The target is an IstB-like ATP-binding domain-containing protein.

Target sequence: MQIHTVIELARELRLSGLADALELEVKHPDQDDLPFTERLGHLFLAEKEKRHDAMLARLFKDAKLKLDAAPEELNLTKARGFEPSHMRELLKCSWVKHGWNVLISGETGTGKTWLGCCIATAAVRQAVKSKYYRVDDLLYEMALMRADGELLKFKAKLAKYNLLILDDFGVTPMAQQGKSDLLEIMDDRVGSKSTIFIGQRPYNDWHSFIDDPIIADAVMDRLSSNRYHIKLTGQSRRKKEASLDDLR

Starting minibinder sequence: SSKKIEKLISKIAESGAEYQRAIDSGDFEDELKAMKALDKDMKSLVEFLAKNGDKDAKEFLKKF

This is the structural model for those sequences.
């Protein structure tokens, strides 16, 4: 069997990582001093790595995170409203398996979105199917889907995400249907799926912002039952990118 | 033996096809399961060949 025939067969079987690695070995034949079985093992590892990287690329593309926030760039300091040990636990993403939530509160410009995307990046790197929305955009999409008769299909799509990042809560007053839709999303997720919920108001203002005591009680109960709460403080200057530099 | 190698290759072909179907379906949980199954089947072949030497490895290439 000629080596180029094997390469073609590997591509036909959708083993492109193995095929690419084998083509590289043909270009560098003096690296063939290893036993055949060890070389075959390396080819399978190359295939495994390529498939894993392709999967992560698809997960990142689908997540549509607002910011490119690498966990390696995170500056851990207690003065910023979180403890390093809690942050290391959040970046392990074990809490996602248990359906715990992460609540991020603080004033505009303290880096809440960056931190939420940072945690989400760590989760996606661990093959957690994740999706980012601004709260207002999500509620608007649900309203459109309801009008088109597609709401059930849209909710089934949302249910596939083990991690949702809901950003910019507390900016736009909520329509009554939006309040009910937010509750329904939280209720569908409690106990099984995780949400990073990012608010633009102090945490103590979230209940009153919903402006419906019954719905607010229910939403806050579902967000708070099992969660980490990160209250970002610090030098919010609103004068540019100071919050991103403060996190780095 | 040649029979064992053929069985291991057949398992890889089956799990490879299932992995592609899982990607095409869009069900990520199925994709993860199928990817792990394919990884396991490829590893099983390498472990068998390593235990049984180069002759069995050459026969593997003829059937792949």

All structures and binding outcomes here are computed predictions, not measurements.

## Trial 1: G16S, Q20N and F28H

In the binder's first helix, G16 has no consistent partner and Q20 hydrogen-bonds to target R14. F28, in helix 2, lies against target M55, L59, A127 and K129. With G16S, Q20N and F28H, the variant ranks higher and becomes the working design.

S16 hydrogen-bonds to the backbone of target L13, and H28 to that of A127 while staying in the same patch. N20 touches target R14 without the old hydrogen bond, and binder D24 gains a salt bridge to that arginine. The new polar anchors may explain the gain, but no single substitution can be credited.

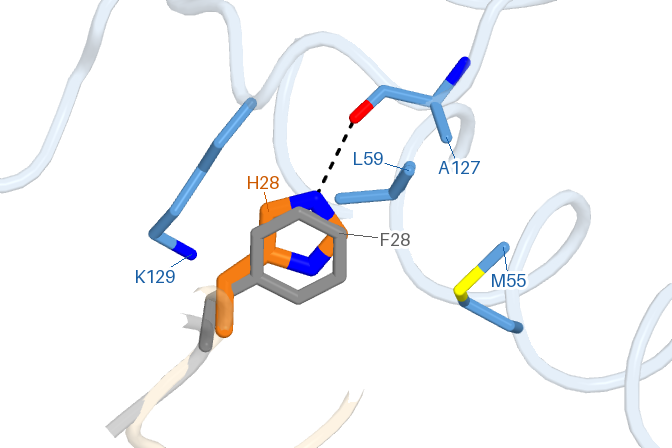
F28H beside target M55, L59, A127 and K129, with the old side chain gray, the new one orange and target residues blue. Here and below, any dashes link polar atoms that lie close in one sampled model; the description keeps to bonds found in a majority of the models.

## Trial 2: H28D and L45F

H28D replaces the ring beside target M55, L59, A127 and K129 with a carboxylate, while L45F enlarges a helix 2 residue touching target L40 and F44. The pair ranks far lower and is dropped.

The binder can no longer be placed reliably, so there are no new contacts to read. A charge against a partly greasy patch could be costly, as could the extra bulk at 45.

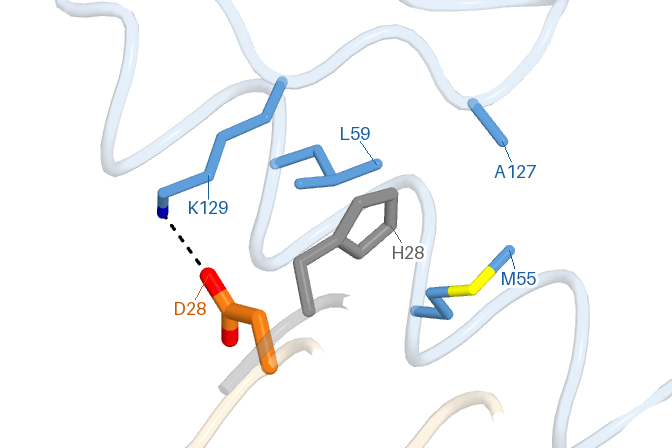
H28D with target M55, L59, A127 and K129.

## Trial 3: D39P

Binder D39, midway along helix 2, touches target K48 and forms a salt bridge with R51. D39P is predicted to bind worse, and the working design stands.

Proline still meets target K48, but the salt bridge goes, and binder L45 leaves target L40. Lacking an amide hydrogen, proline probably disturbs the helix that carries much of the interface.

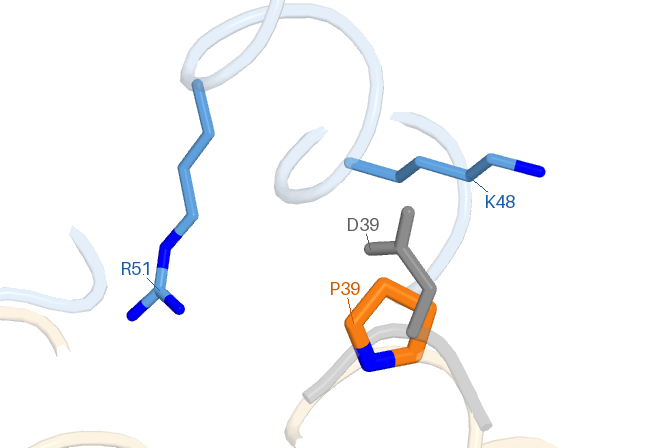
D39P with target K48 and R51.

## Trial 4: E31Q, D39E and L61V

E31Q neutralizes a helix 2 glutamate that rests on target M55 and pairs with R58. D39E lengthens the acid facing target K48 and R51, and L61V shortens a helix 3 residue with no regular partner. Together they rank far lower, and none is kept.

No trustworthy binding geometry emerges. Losing the charge opposite target R58 is one plausible cause, though the three effects cannot be separated.

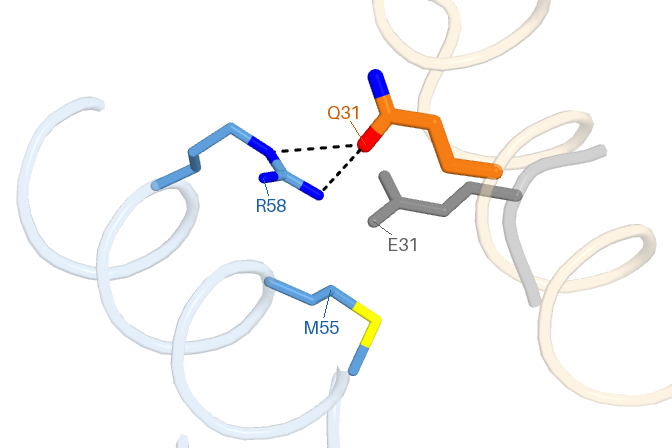
E31Q with target M55 and R58.

## Trial 5: L38R, D39F and F60Y

In helix 2, L38 leans on target R51 and D39 engages K48 and R51; in helix 3, F60 currently has no persistent contact. The combination of L38R, D39F and F60Y is predicted to bind far worse and is discarded.

The binder's placement is again too uncertain to interpret. Adding a positive charge and removing a negative one opposite two basic target residues may create repulsion, but that is an inference from chemistry alone.

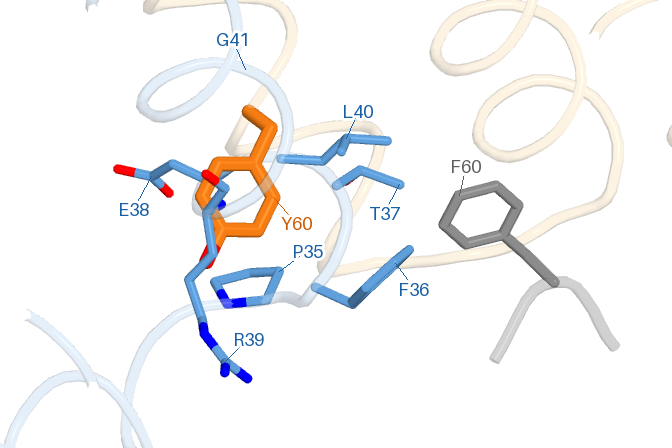
F60Y, with the variant overlaid on the earlier design's pose, near target residues P35 through G41.

## Trial 6: F60I

F60I exchanges that unengaged helix 3 ring for a smaller, branched aliphatic side chain. The design ranks higher, and the substitution is carried forward.

I60 sits against target E38, G41, H42 and L45. Since glycine has no side chain, G41 likely leaves a shallow hollow that isoleucine can fill. Other contacts shift too: binder M35 reaches target H52, and binder D39 loses its salt bridge to target R51.

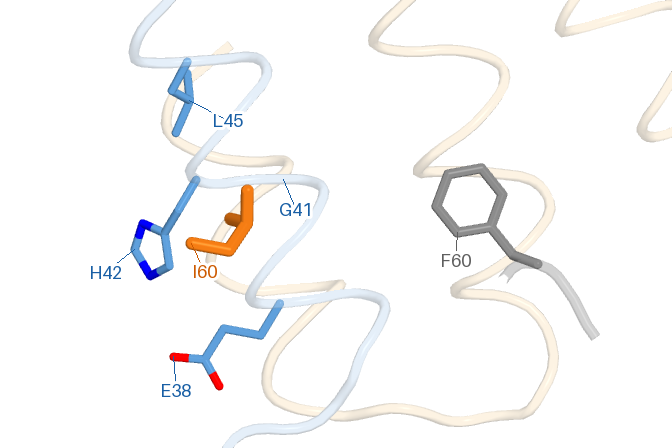
F60I, with the old binder overlaid on the new pose, beside target E38, G41, H42 and L45.

## Trial 7: L38F

Binder L38 contacts only target R51, and L38F makes it larger and aromatic. This variant is predicted to bind better and takes over as the working design.

F38 keeps target R51 and extends to L15 and E47. The broad ring probably covers more of the nonpolar surface of these side chains, apparently enough to offset binder F64 losing its contacts with target F44 and K48.

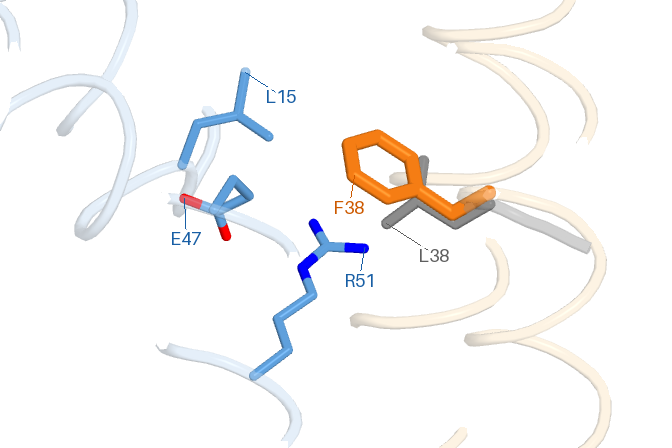
L38F with target L15, E47 and R51.

## Trial 8: D39N

By now, binder D39 lies against target K48 and forms its salt bridge there. D39N, which removes the charge while nearly preserving the shape, ranks higher and is retained.

N39 still touches K48, and binder F64 recovers both its contact with target F44 and its backbone hydrogen bond to K48. The salt bridge thus appears dispensable, perhaps because a neutral amide is cheaper to shield from water.

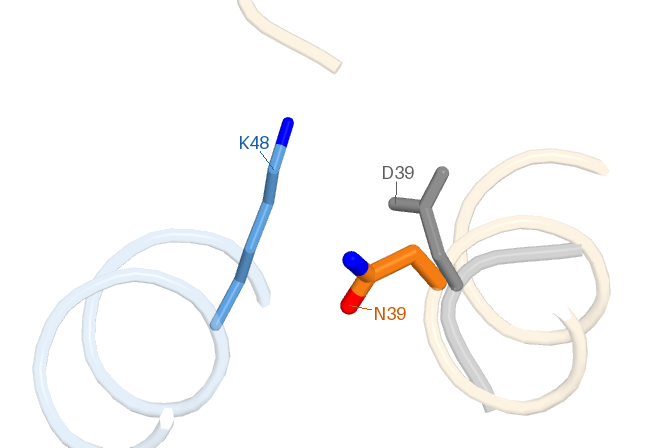
D39N with target K48.

## Trial 9: S16A and D56G

S16A removes a helix 1 hydroxyl that now hydrogen-bonds to target R51. D56G removes a helix 3 acid that just grazes target E38. Predicted binding is better, so both join the working design.

A16 and G56 only brush those same partners. Binder N20 gains a hydrogen bond to the backbone of target L13, and binder V46 meets target G41. Alanine may stabilize its helix, and losing D56 may ease repulsion, although binder D54 now brings its own negative charge near target E38. Either substitution could be responsible.

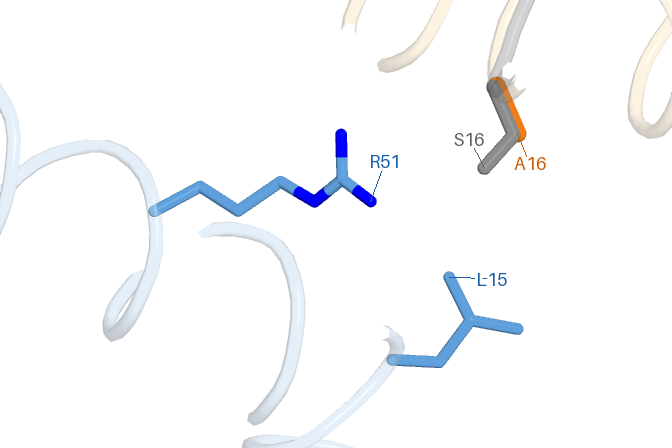
S16A with target L15 and R51.

## Trial 10: E31D

E31D takes one methylene out of the binder glutamate that lies across target M55 and pairs with R58. The variant ranks far lower, so E31 stays.

D31 keeps the salt bridge but loses M55, and a new pairing of binder D27 with target K160 does not compensate. Charge alone seems insufficient here; glutamate's reach and stronger preference for helices probably both matter.

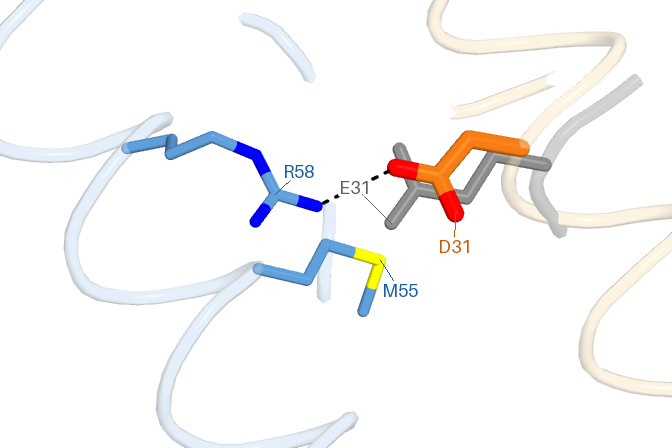
E31D with target M55 and R58.

## Trial 11: V46Q and G56H

V46, in helix 2, sits against target G41 and F44, while binder G56 skims target E38. With V46Q and G56H, the design is predicted to bind far worse, and neither is adopted.

H56 contacts target P35 and hydrogen-bonds to E38, but Q46 makes only glancing contact with T37, L40, G41 and F44. Binder F64 also loses target F44. Poorer nonpolar coverage of that ring is a likely cause, though the blame cannot be assigned to one substitution.

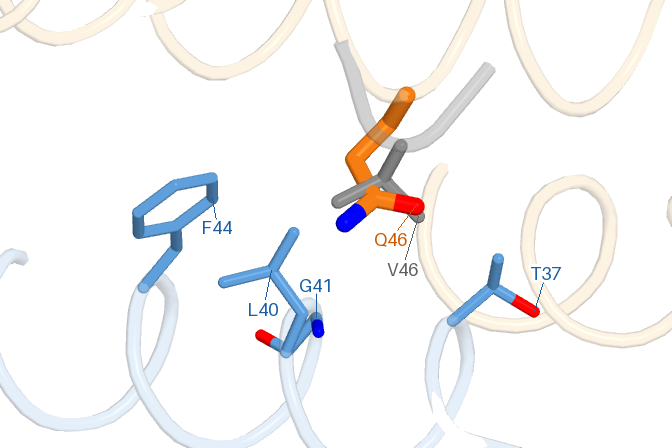
V46Q with target T37, L40, G41 and F44.

## Trial 12: M35W

M35, in helix 2, fits among target R51, H52 and M55. Replacing this flexible chain with an indole through M35W ranks lower, leaving the working design unchanged.

W35 keeps those partners and adds target K48. However, binder H28 loses target M55, and binder V46 loses target G41 and F44. The rigid ring may prop the helix away from the target, buying local contact at the expense of sites on either side.

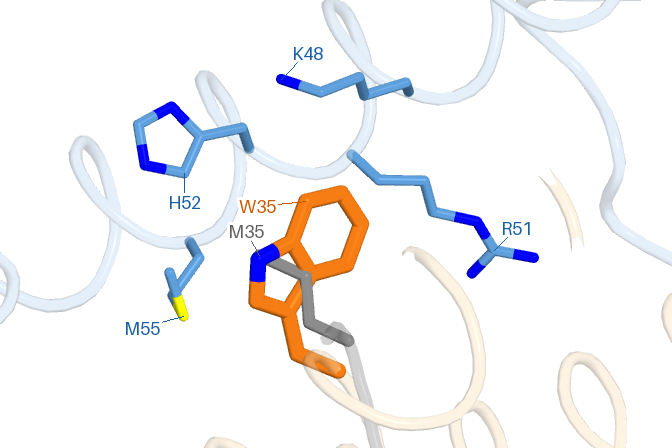
M35W with target K48, R51, H52 and M55.

## Trial 13: L45F

L45F now comes alone, at the binder leucine touching target L40 and F44. It ranks far lower and is set aside.

F45 has the same partners, while binder V46 loses target G41 and contacts appear at target T37 and K48. These changes do not explain so large a drop, though the ring may fit poorly in a space suited to leucine.

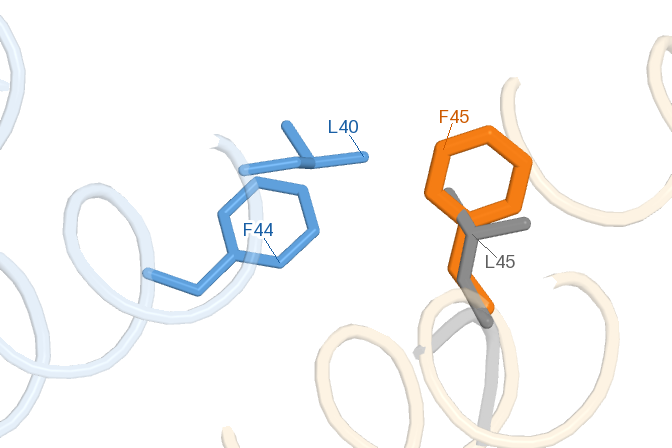
L45F with target L40 and F44.

## Trial 14: Y19N and E59R

Y19N replaces a helix 1 ring resting on target R51, and E59R reverses the charge of a helix 3 residue with no lasting contact. The pair is predicted to bind better and enters the working design.

N19 hydrogen-bonds to target R51, and R59 lies along target E38 in a salt bridge. Binder D54 no longer sits close to that acid, and both it and binder A57 engage target T37. Better polar matching at both sites is plausible, but their separate contributions are unknown.

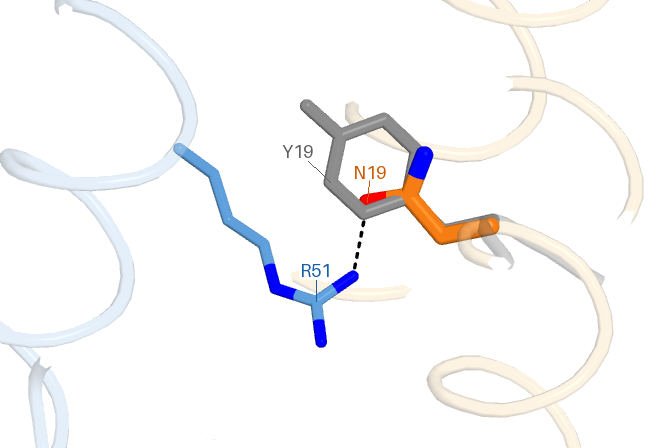
Y19N with target R51.

## Trial 15: M42I and F64Y

M42, in helix 2, contacts target F44, and the binder's terminal F64 covers target G41, F44 and L45. Introducing M42I and F64Y makes the design rank far lower, so both are rejected.

I42 still meets F44, but Y64 retains only target L45, and binder V46 loses F44 as well. The added hydroxyl may suit this nonpolar patch poorly, or branching at 42 may disturb the neighboring side chains.

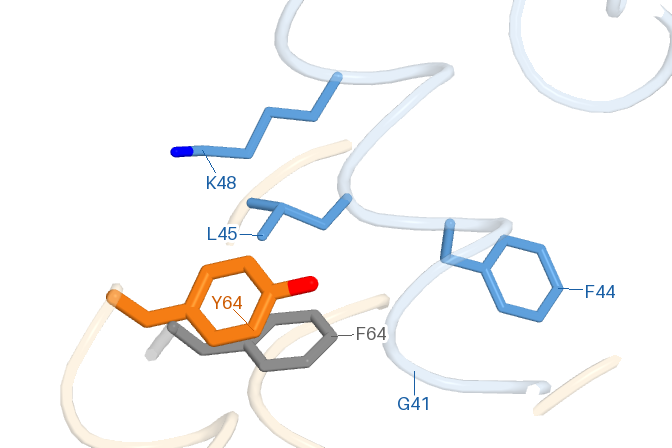
F64Y with target G41, F44, L45 and K48.

## Trial 16: I60L

I60L moves the branch point of the binder side chain lodged among target E38, G41, H42 and L45. Predicted binding is worse, and isoleucine remains.

L60 touches the same residues, but binder A57 loses its backbone hydrogen bond to target T37, binder F64 leaves target G41, and binder D54 again approaches target E38. Leucine's shape probably seats helix 3 less well.

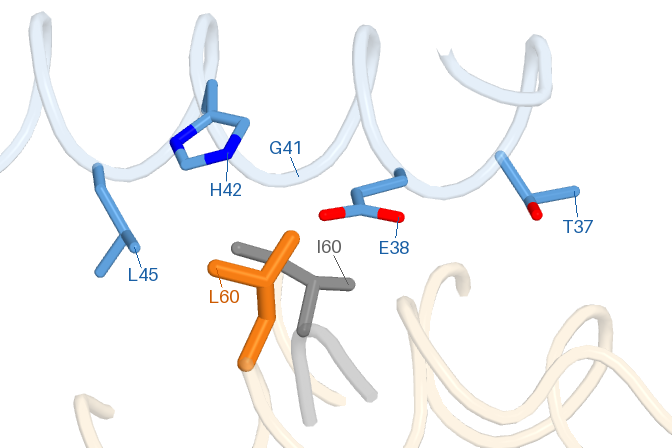
I60L with target T37, E38, G41, H42 and L45.

## The final design

The best design overall comes from trial 14 and ranks far higher than the start, with a confidently predicted interface. It carries G16A, Y19N, Q20N, F28H, L38F, D39N, D56G, E59R and F60I.

Final sequence: SSKKIEKLISKIAESAAENNRAIDSGDHEDELKAMKAFNKDMKSLVEFLAKNGDKGAKRILKKF

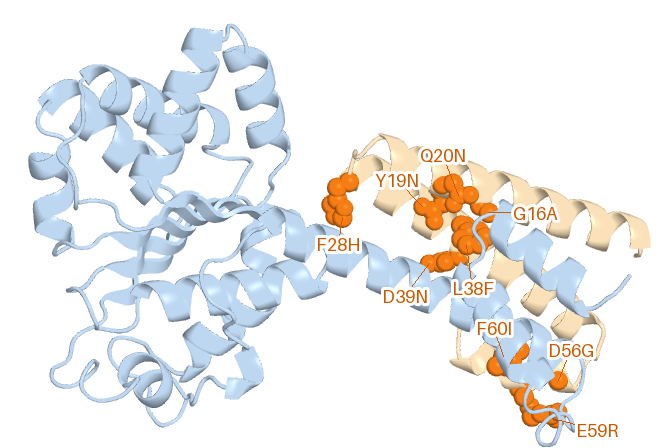
The final complex, with the target pale blue, the binder pale orange and side chains that differ from the start as orange spheres.

## What the target wants

The predictions favor nonpolar cover for target F44, supplied by binder I12, M42, L45, V46 and F64. Beside it, over target G41, isoleucine at binder position 60 is preferred to phenylalanine or leucine. Along helix 2, they favor a full-length glutamate at 31 spanning target M55 and R58, a flexible methionine at 35, an aromatic ring at 38 against target E47 and R51, and a small neutral amide at 39 beside target K48.

Around this core, the higher-ranking designs offer polar partners: binder N19 for target R51, N20 and H28 for the target backbone at L13 and A127, and R59 for target E38. These arrived in combinations, so each is individually less certain.

The predictions argue against proline at binder position 39, a shorter acid at 31, and bulky rings at 35 or 45. More tentatively, they disfavor an acid at 28 and polar groups at 46 or 64, where the binder covers the surface around target F44.